Editing an antibody Fv against Protein yippee-like

The starting design is an antibody Fv, modelled with loops from both its heavy and light chains resting on strands and loops of Protein yippee-like. Structures and outcomes alike are computed rather than measured, with each effect judged by comparing predicted interfaces.

Target sequence: MKNSVTFKKDSYWQARGKYSRRLNIRCKKCNHLICTYQKDGPGNLRRLYFDRIFSSKSLVDLQDKNLKKVSDLRCSNCKEILGIPYIYVKEKRKAFRLFQDAIIKKVIKISHFG

Starting design: VH: DVQLQESGPGLVKPSQSLSLTCSVTGYSITSGQSWNWIRQFPGNKLEWMGYITFDGYSKYNPSLKNRVSITRDTSKNQFFLKLNSVTAEDTARYYCTRVELVIWYWGQGTLVTVSA VL: DIVMTQSQKFMSTSVGDRVSITCKASQNIDEALAWYQQKPGQSPKLLIYSADTRFTGVPDRFTGSGSGTDFTLTINNMKSEDLADYFCQQEYKRPLTFGAGTKLELK

A model of the two together, with the target as the first chain:
């Protein structure tokens, strides 16, 4: 049995006030669903940390890849570049730095599974 | 180890098309990354013109809409800039660039003058 | 489009000085800002990305600071090889846009 709404609760979550939301990340050009993501804290979505992506499987598997072998984040439907992989140096985390013209975020309502 | 070199005519007449080549050595343009054109005007202002991806998808600066195209020849490991209907305001140094892990790498640039 | 403004076109300085070059964005760009150095006859070279992270090999006398709309590149203990043009660039959204540059000159 899988718990579809369990947040990762680690030092990064704690550093951001123990507050998280689930987001759908969509391509702004074609509205195609790119991933589902745990956003820690109330700030803007500037980065997608690899350790916070929980779908699709190909994006979840990126946590274990050498960053130099990781391609840009692309819309699988229209091929737009949505973000570029890099190291967020302050936390030494693999992430995509997003182009803000390229994505839409939608909060997933977390109801009774919580 | 990866080299980018711009080439093409240094002088173009108004209303004609500007065509430039970026020759890449040390890395296949189909292996990854995005391949960009940026120009620098007299007075040093820089303008991003657009890119072509390693798999052939292009995006352009809207300010150049309908005048610019970026294409490639993968067998020669080259990508190209075409800018139509040029005027004196298109006089600039044109750079080809590549992006790897948010880091931009620049060619040496080639000066193009648009003059009668 | 996001307009990047470097209000100082020229700055006179001396070897050993502390120099601060400013860049203002027309809207919030978080920390999506890079600084470039360009010497005469050369292409731009990356100094700082993500507002405050030095690129590999850049001397520690170069520091970047700021977020949101106001950004600063600081050169501590200025050296003669630092005489160049300096540009900011936003990477927040496309089209990518650049400041007009600040030229450092000797007094």
């Amino acid at each position: 049995m899988k718990n579809s709404v369990t947040f990762k609760k680690d030092s990064y979550w704690q550093a951001r006030g123990k507050y998280s939301r689930r987001l759908n990340i969509r391509c702004k050009k074609c509205n195609h669903l790119i991933c589902t993501y745990q956003k820690d804290g109330p700030g803007n979505l500037r980065r997608l940390y690899f350790d916070r992506i929980f779908s699709s499987k190909s994006l979840v598997d990126l946590q274990d890849k050498n960053l130099k072998k990781v391609s840009d984040l692309r819309c699988s439907n229209c091929k737009e570049i949505l973000g570029i992989p890099y190291i967020y140096v302050k936390e030494k985390r693999k992430a995509f730095r997003l182009f803000q013209d390229a994505i839409i975020k939608k909060v997933i309502k977390i109801s009774h599974f919580g | 180890d990866v080299q980018l070199q711009e080439s093409g005519p240094g002088l173009v007449k108004p209303s004609q098309s500007l065509s430039l080549t970026c020759s890449v050595t040390g890395y296949s343009i189909t292996s990854g990354q995005s391949w960009n054109w940026i120009r620098q005007f007299p007075g040093n202002k820089l303008e991003w013109m657009g890119y072509i991806t390693f798999d052939g998808y292009s995006k352009y600066n809207p300010s150049l809409k309908n005048r610019v195209s970026i294409t490639r020849d993968t067998s020669k490991n080259q990508f190209f800039l075409k800018l139509n209907s040029v005027t004196a305001e298109d006089t600039a140094r044109y750079y080809c660039t590549r992006v790897e892990l948010v880091i931009w790498y620049w060619g040496q640039g080639t000066l193009v003058t648009v003059s009668a | 489009d996001i307009v990047m403004t470097q209000s100082q076109k020229f700055m006179s300085t001396s070897v050993g000085d502390r120099v601060s070059i400013t860049c203002k964005a027309s809207q919030n760009i978080d920390e999506a800002l890079a600084w470039y150095q360009q010497k005469p006859g050369q292409s731009p070279k990356l100094l700082i990305y993500s507002a405050d992270t030095r690129f590999t090999g850049v001397p520690d006398r170069f520091t970047g600071s700021g977020s949101g709309t106001d950004f600063t590149l600081t050169i501590n203990n200025m050296k003669s090889e630092d005489l160049a043009d300096y540009f900011c660039q936003q990477e927040y959204k496309r089209p990518l846009t650049f400041g007009a540059g600040t030229k450092l000159e000797l007094k």

Numbering is sequential along each chain. Antibody residues are marked heavy or light, and all others belong to the target. Heavy CDR2 lies over Arg74 and Lys79 to Ile81, and heavy CDR3 over Leu67, Ile84 to Tyr86 and Arg97. Light CDR1 faces Arg46 and Arg47, light CDR2 meets Val89 and Lys90, and light CDR3 reaches Ile81, Arg97 and Phe99 to Asp101. Each candidate is made from and compared with the parent sequence, the best design so far.

The first candidate carries light Glu91Asn and light Arg94Gln and is predicted to bind far worse. In the parent sequence, light Glu91 forms a salt bridge with Arg97, while light Arg94 pairs with Asp101, lies against Phe99 and hydrogen bonds to the Ile81 backbone. Neutral amides cannot keep either charge pair, and no reliable binding mode emerges.

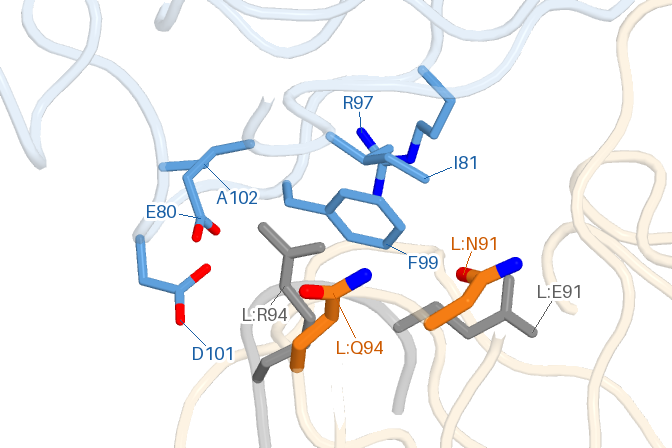
Light Arg94Gln and Glu91Asn near Arg97, Phe99 and Asp101, with old side chains gray, new ones orange and target residues blue. These views use one predicted model apiece and draw its polar contacts as dashes; the description keeps to bonds found in a majority of the models.

With heavy Leu101Thr and light Lys93Glu, computed binding drops sharply. The model cannot place this antibody with confidence. Threonine offers less hydrophobic surface where heavy Leu101 covers Leu67 and Pro85, and light Glu93 would put an acid beside Asp101. Either could be responsible.

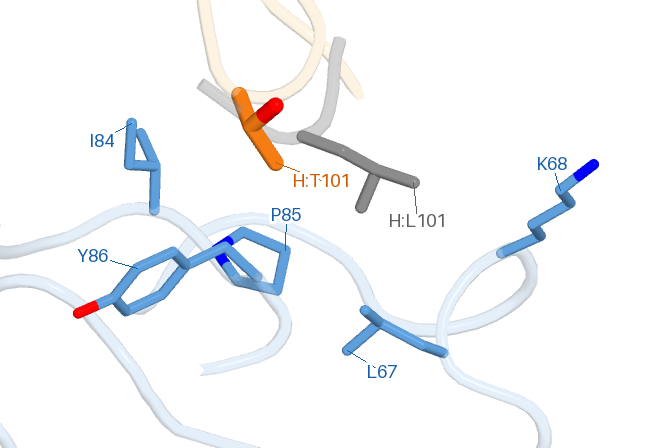
Heavy Leu101Thr near Leu67 and Pro85.

Combining heavy Val102Tyr, light Ala32Arg and light Arg94Lys is expected to reduce affinity greatly. Heavy Val102 sits against Ile84, Tyr86 and Arg97, and light Ala32 has no steady contact. Lysine keeps the charge of light Arg94 but lacks its flat, hydrogen-bonding guanidinium group. The new placement is too uncertain to separate the effects.

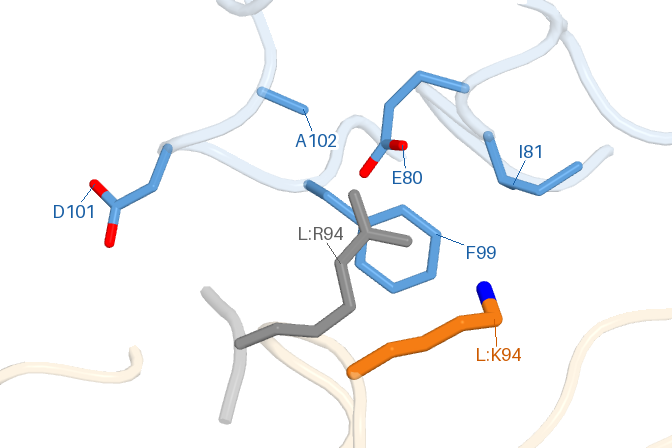
Light Arg94Lys near Ile81, Phe99 and Asp101.

Heavy Tyr57Phe, heavy Val102Phe and light Tyr92Asn together give higher predicted affinity. Heavy Phe102 keeps the valine's contacts and also reaches Phe99, plausibly covering this largely hydrophobic patch more fully. Heavy Phe57 still lies against Lys79, and light Asn92 retains the backbone hydrogen bond to Gln100. Light Ser50 gains a hydrogen bond to Arg97, while light-chain contact with Val89 and salt bridges to Arg46 and Lys90 are lost. This becomes the parent sequence.

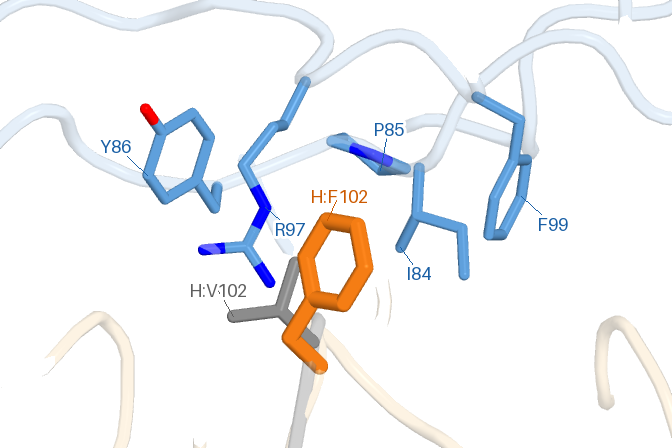
Heavy Val102Phe near Ile84, Tyr86, Arg97 and Phe99.

The next candidate, with heavy Phe57Glu, heavy Leu101Phe and light Glu91Trp, is predicted to bind much worse. It has no dependable pose. The edits remove the ring beside Lys79, enlarge the side chain over Leu67 and Pro85, and replace the acid facing Arg97 with a bulky indole, so crowding is one possible cause.

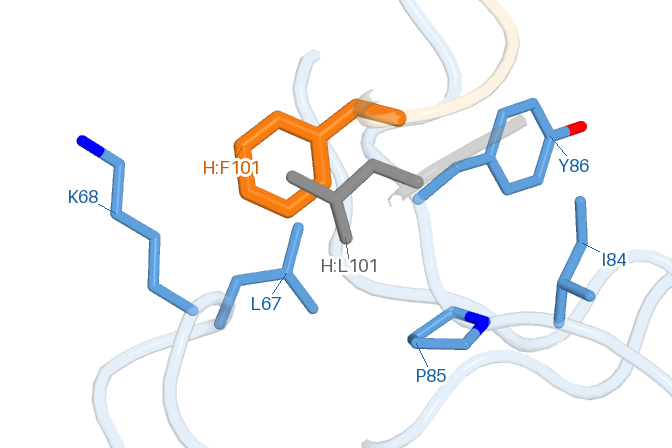
Heavy Leu101Phe near Leu67 and Pro85.

For heavy Gln33Asn, light Glu91Gln and light Arg94Gln, predicted affinity is far lower. Heavy position 33 has no steady contact before or after. Both light-chain glutamines merely graze Phe99, giving up the salt bridge from light Glu91 to Arg97 and those from light Arg94 to Glu80 and Asp101. New hydrogen bonds to Gln100 and a salt bridge from light Lys93 to Asp101 apparently do not compensate.

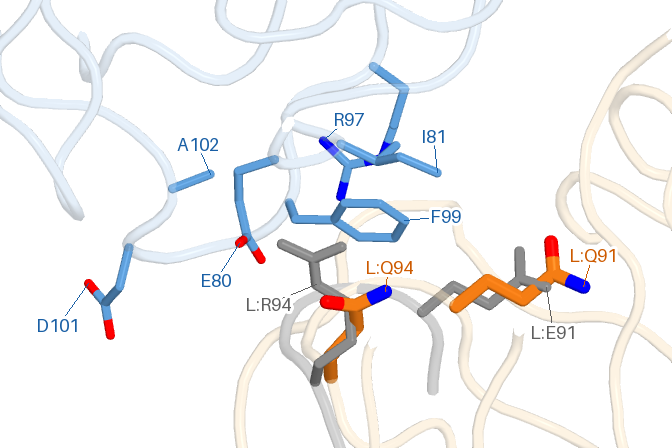
Light Arg94Gln and Glu91Gln near Glu80, Arg97, Phe99 and Asp101.

Pairing heavy Lys59Ile with light Ala32Trp sends computed binding steeply down. Isoleucine cannot replace the salt bridge from heavy Lys59 to Glu80, and tryptophan may not fit where light Ala32 brushes Arg97. The model offers no trustworthy complex in which to check either idea.

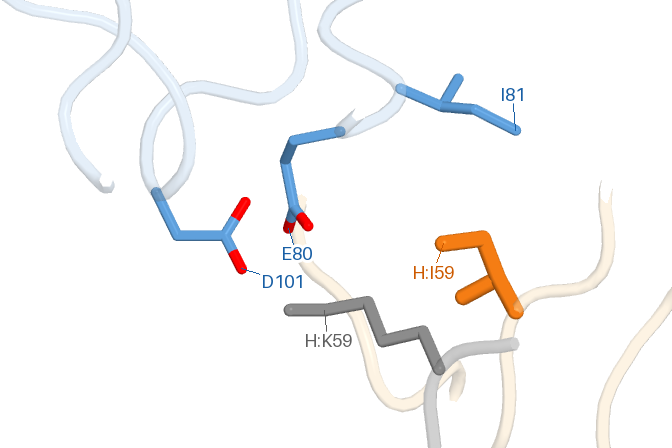
Heavy Lys59Ile near Glu80.

Heavy Gln33Leu with heavy Phe57Asn is expected to reduce affinity severely. Here too the placement is uncertain. Heavy Gln33 has no steady contact in this parent sequence, so suspicion falls more on losing the ring against Lys79, although an effect on loop shape cannot be excluded.

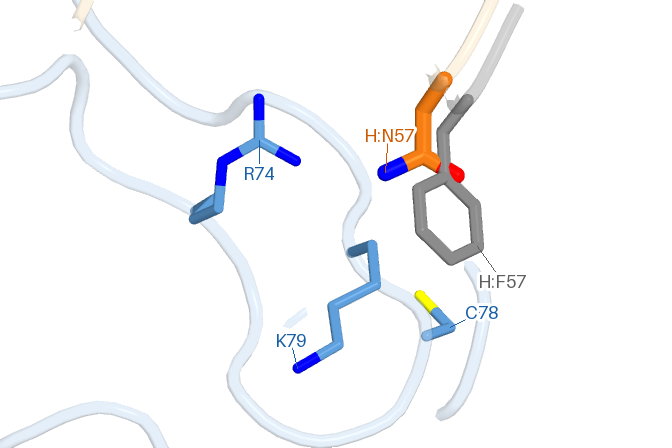
Heavy Phe57Asn near Lys79.

Light Asn92Asp and light Lys93Gln yield a candidate that is predicted to bind better. Light Asp92 keeps the backbone hydrogen bond to Gln100 and adds a salt bridge to Arg46, a likely benefit of placing an acid near this basic loop. Light Gln93 touches Gln100 and Asp101 as the lysine does. Light Asn28 gains a backbone hydrogen bond to Arg46 and heavy Leu101 reaches Ile84, while heavy Thr53 loses touch with Arg74. Both edits pass into the parent sequence.

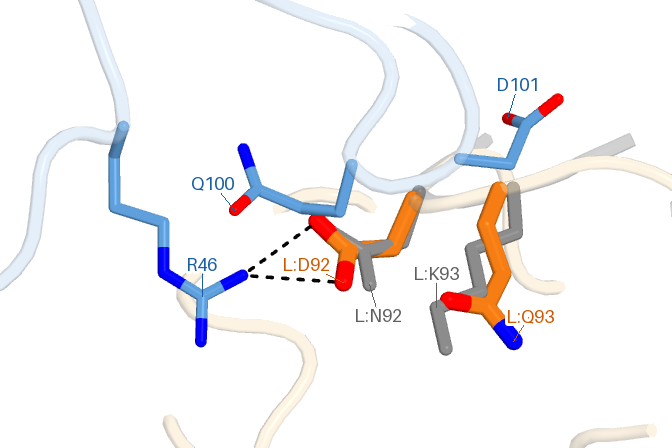
Light Asn92Asp and Lys93Gln near Arg46, Gln100 and Asp101.

After heavy Gln33Asn and light Ile29Trp, predicted affinity is much lower. In the current parent sequence, heavy Gln33 hydrogen bonds to Asp72 and light Ile29 only skims Arg46. Asparagine may be too short, or tryptophan may distort light CDR1, but no convincing pose is available to tell.

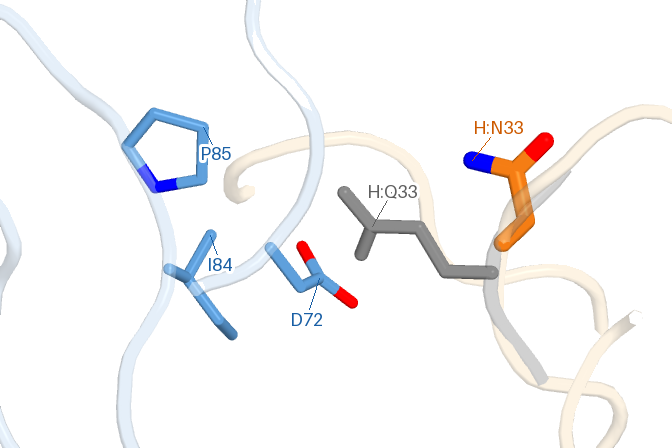
Heavy Gln33Asn near Asp72.

Light Asn28Val with light Glu31Met leaves computed binding about the same. The hydrogen bond from light position 28 to Arg46 uses the backbone, so valine keeps it. Light Met31 gives up the salt bridge to Lys90 and just brushes Arg97, while heavy Thr53 regains Arg74. That salt bridge appears dispensable, and the parent sequence stays as it is.

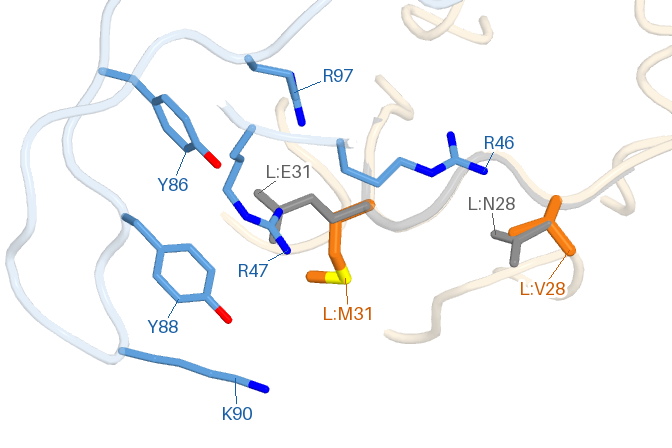
Light Glu31Met and Asn28Val near Arg46, Lys90 and Arg97.

A candidate with heavy Phe57Gln, heavy Phe102Met and light Arg94Ala is predicted to bind far worse. The model settles on no clear arrangement. The rings against Lys79 and against Ile84 and Tyr86 are gone, and alanine cannot reproduce the reach of light Arg94 to Glu80, Ile81, Phe99 and Asp101.

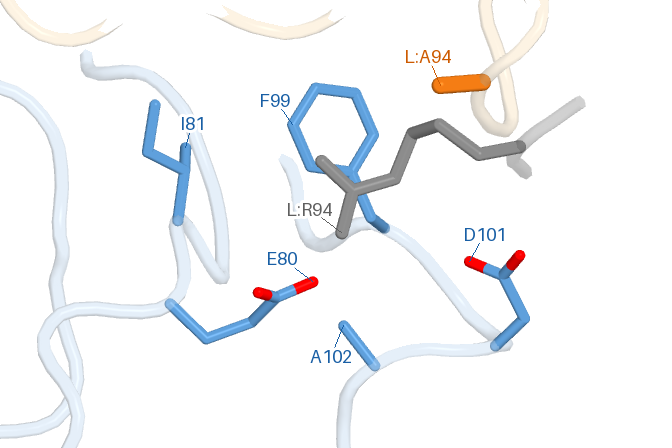
Light Arg94Ala near Glu80, Ile81, Phe99 and Asp101.

Computed binding goes down a long way with light Asp30Leu and light Asp92Gln. Light Leu30 still touches Arg46 and light Gln92 still holds Gln100, but the salt bridges from these positions to Arg47 and Arg46, respectively, disappear. Light Glu31 also loses Lys90, and light Gln93 loses Gln100. The arginine pair seems to need acidic partners, beyond contact alone.

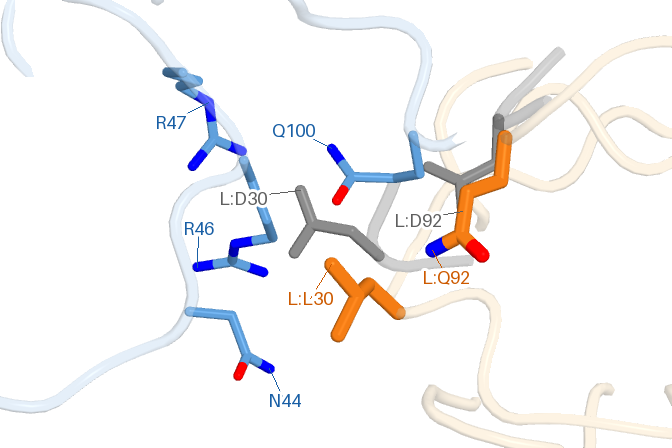
Light Asp92Gln and Asp30Leu near Arg46, Arg47 and Gln100.

Heavy Thr53Ala, heavy Phe57Tyr and heavy Phe102Ile are together expected to enhance affinity. The restored tyrosine stays against Lys79 and now hydrogen bonds to Lys29 and Glu80, which phenylalanine's ring cannot do. Heavy Ile102 keeps Ile84, Tyr86 and Arg97, so a ring seems unnecessary there. Heavy Ala53 has only faint contact with Arg74 and Ile81. Light Asp52 regains its salt bridge to Lys90, and heavy Leu101 leaves Ile84. This candidate is the new parent sequence, though no single edit can be credited.

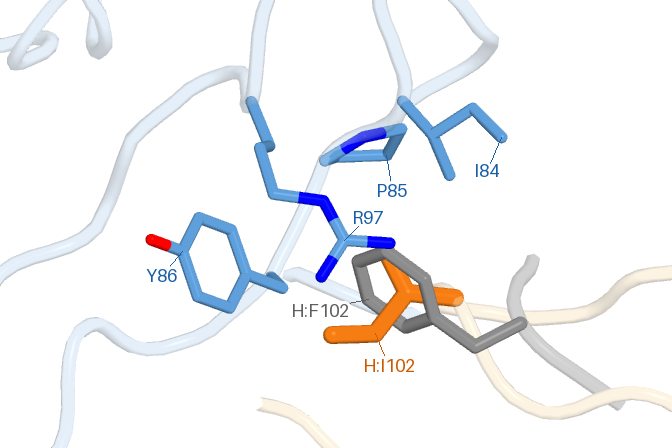
Heavy Phe102Ile near Ile84, Tyr86 and Arg97.

With heavy Lys59Arg, light Glu31Asp and light Glu91Gln, predicted affinity is essentially unchanged. Heavy Arg59 keeps the salt bridge to Glu80 and adds one to Asp101, while light Asp31 keeps Arg47 but loses Lys90. Light Gln91 holds Arg97 by a hydrogen bond instead of a salt bridge. Its tolerance here suggests that the earlier drop with light Glu91Gln owes more to losing light Arg94. The edits are not kept.

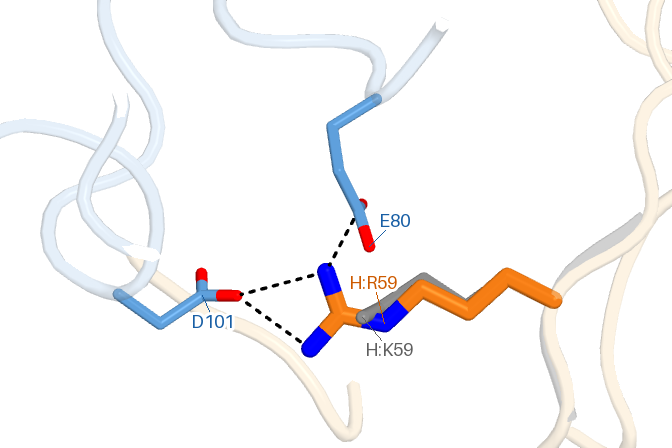
Heavy Lys59Arg near Glu80 and Asp101.

The best design overall differs from the start by heavy Thr53Ala, heavy Val102Ile, light Tyr92Asp and light Lys93Gln. It is predicted to bind far better than the start, with a confidently modelled interface.

Final design: VH: DVQLQESGPGLVKPSQSLSLTCSVTGYSITSGQSWNWIRQFPGNKLEWMGYIAFDGYSKYNPSLKNRVSITRDTSKNQFFLKLNSVTAEDTARYYCTRVELIIWYWGQGTLVTVSA VL: DIVMTQSQKFMSTSVGDRVSITCKASQNIDEALAWYQQKPGQSPKLLIYSADTRFTGVPDRFTGSGSGTDFTLTINNMKSEDLADYFCQQEDQRPLTFGAGTKLELK

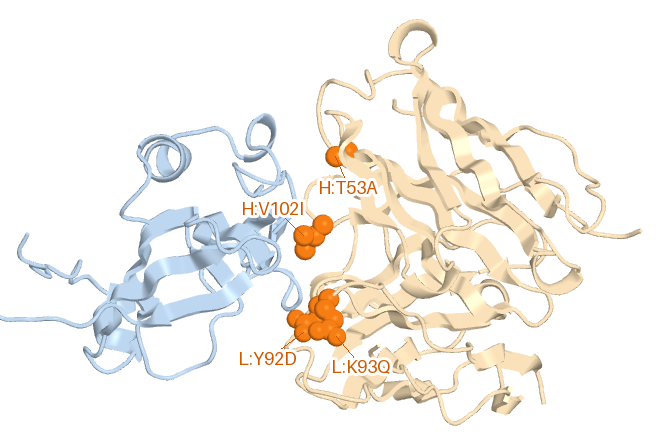
The whole final complex, with the target pale blue, the antibody pale orange and side chains that differ from the start as orange spheres.

For this target, the predictions favor a hydrophobic center with matched charges around it. The center takes leucine at heavy 101, over Leu67 and Pro85, and isoleucine or phenylalanine at heavy 102, against Ile84 and Tyr86. Glu80 and Asp101 call for arginine at light 94 and lysine or arginine at heavy 59, while Arg46 and Arg47 call for acids at light 92 and light 30. Heavy 57 suits an aromatic ring beside Lys79, with tyrosine adding hydrogen bonds. Light 91 can meet Arg97 with glutamate or, in one setting, glutamine, and light 28 and 31 tolerate change.

The predictions argue against replacing light Arg94 or heavy Leu101, removing the ring at heavy 57, neutralizing heavy 59 or the acids facing Arg46 and Arg47, and adding bulk at light 29, 32 or 91. Every candidate changes several residues at once, so these preferences are inferred from combinations.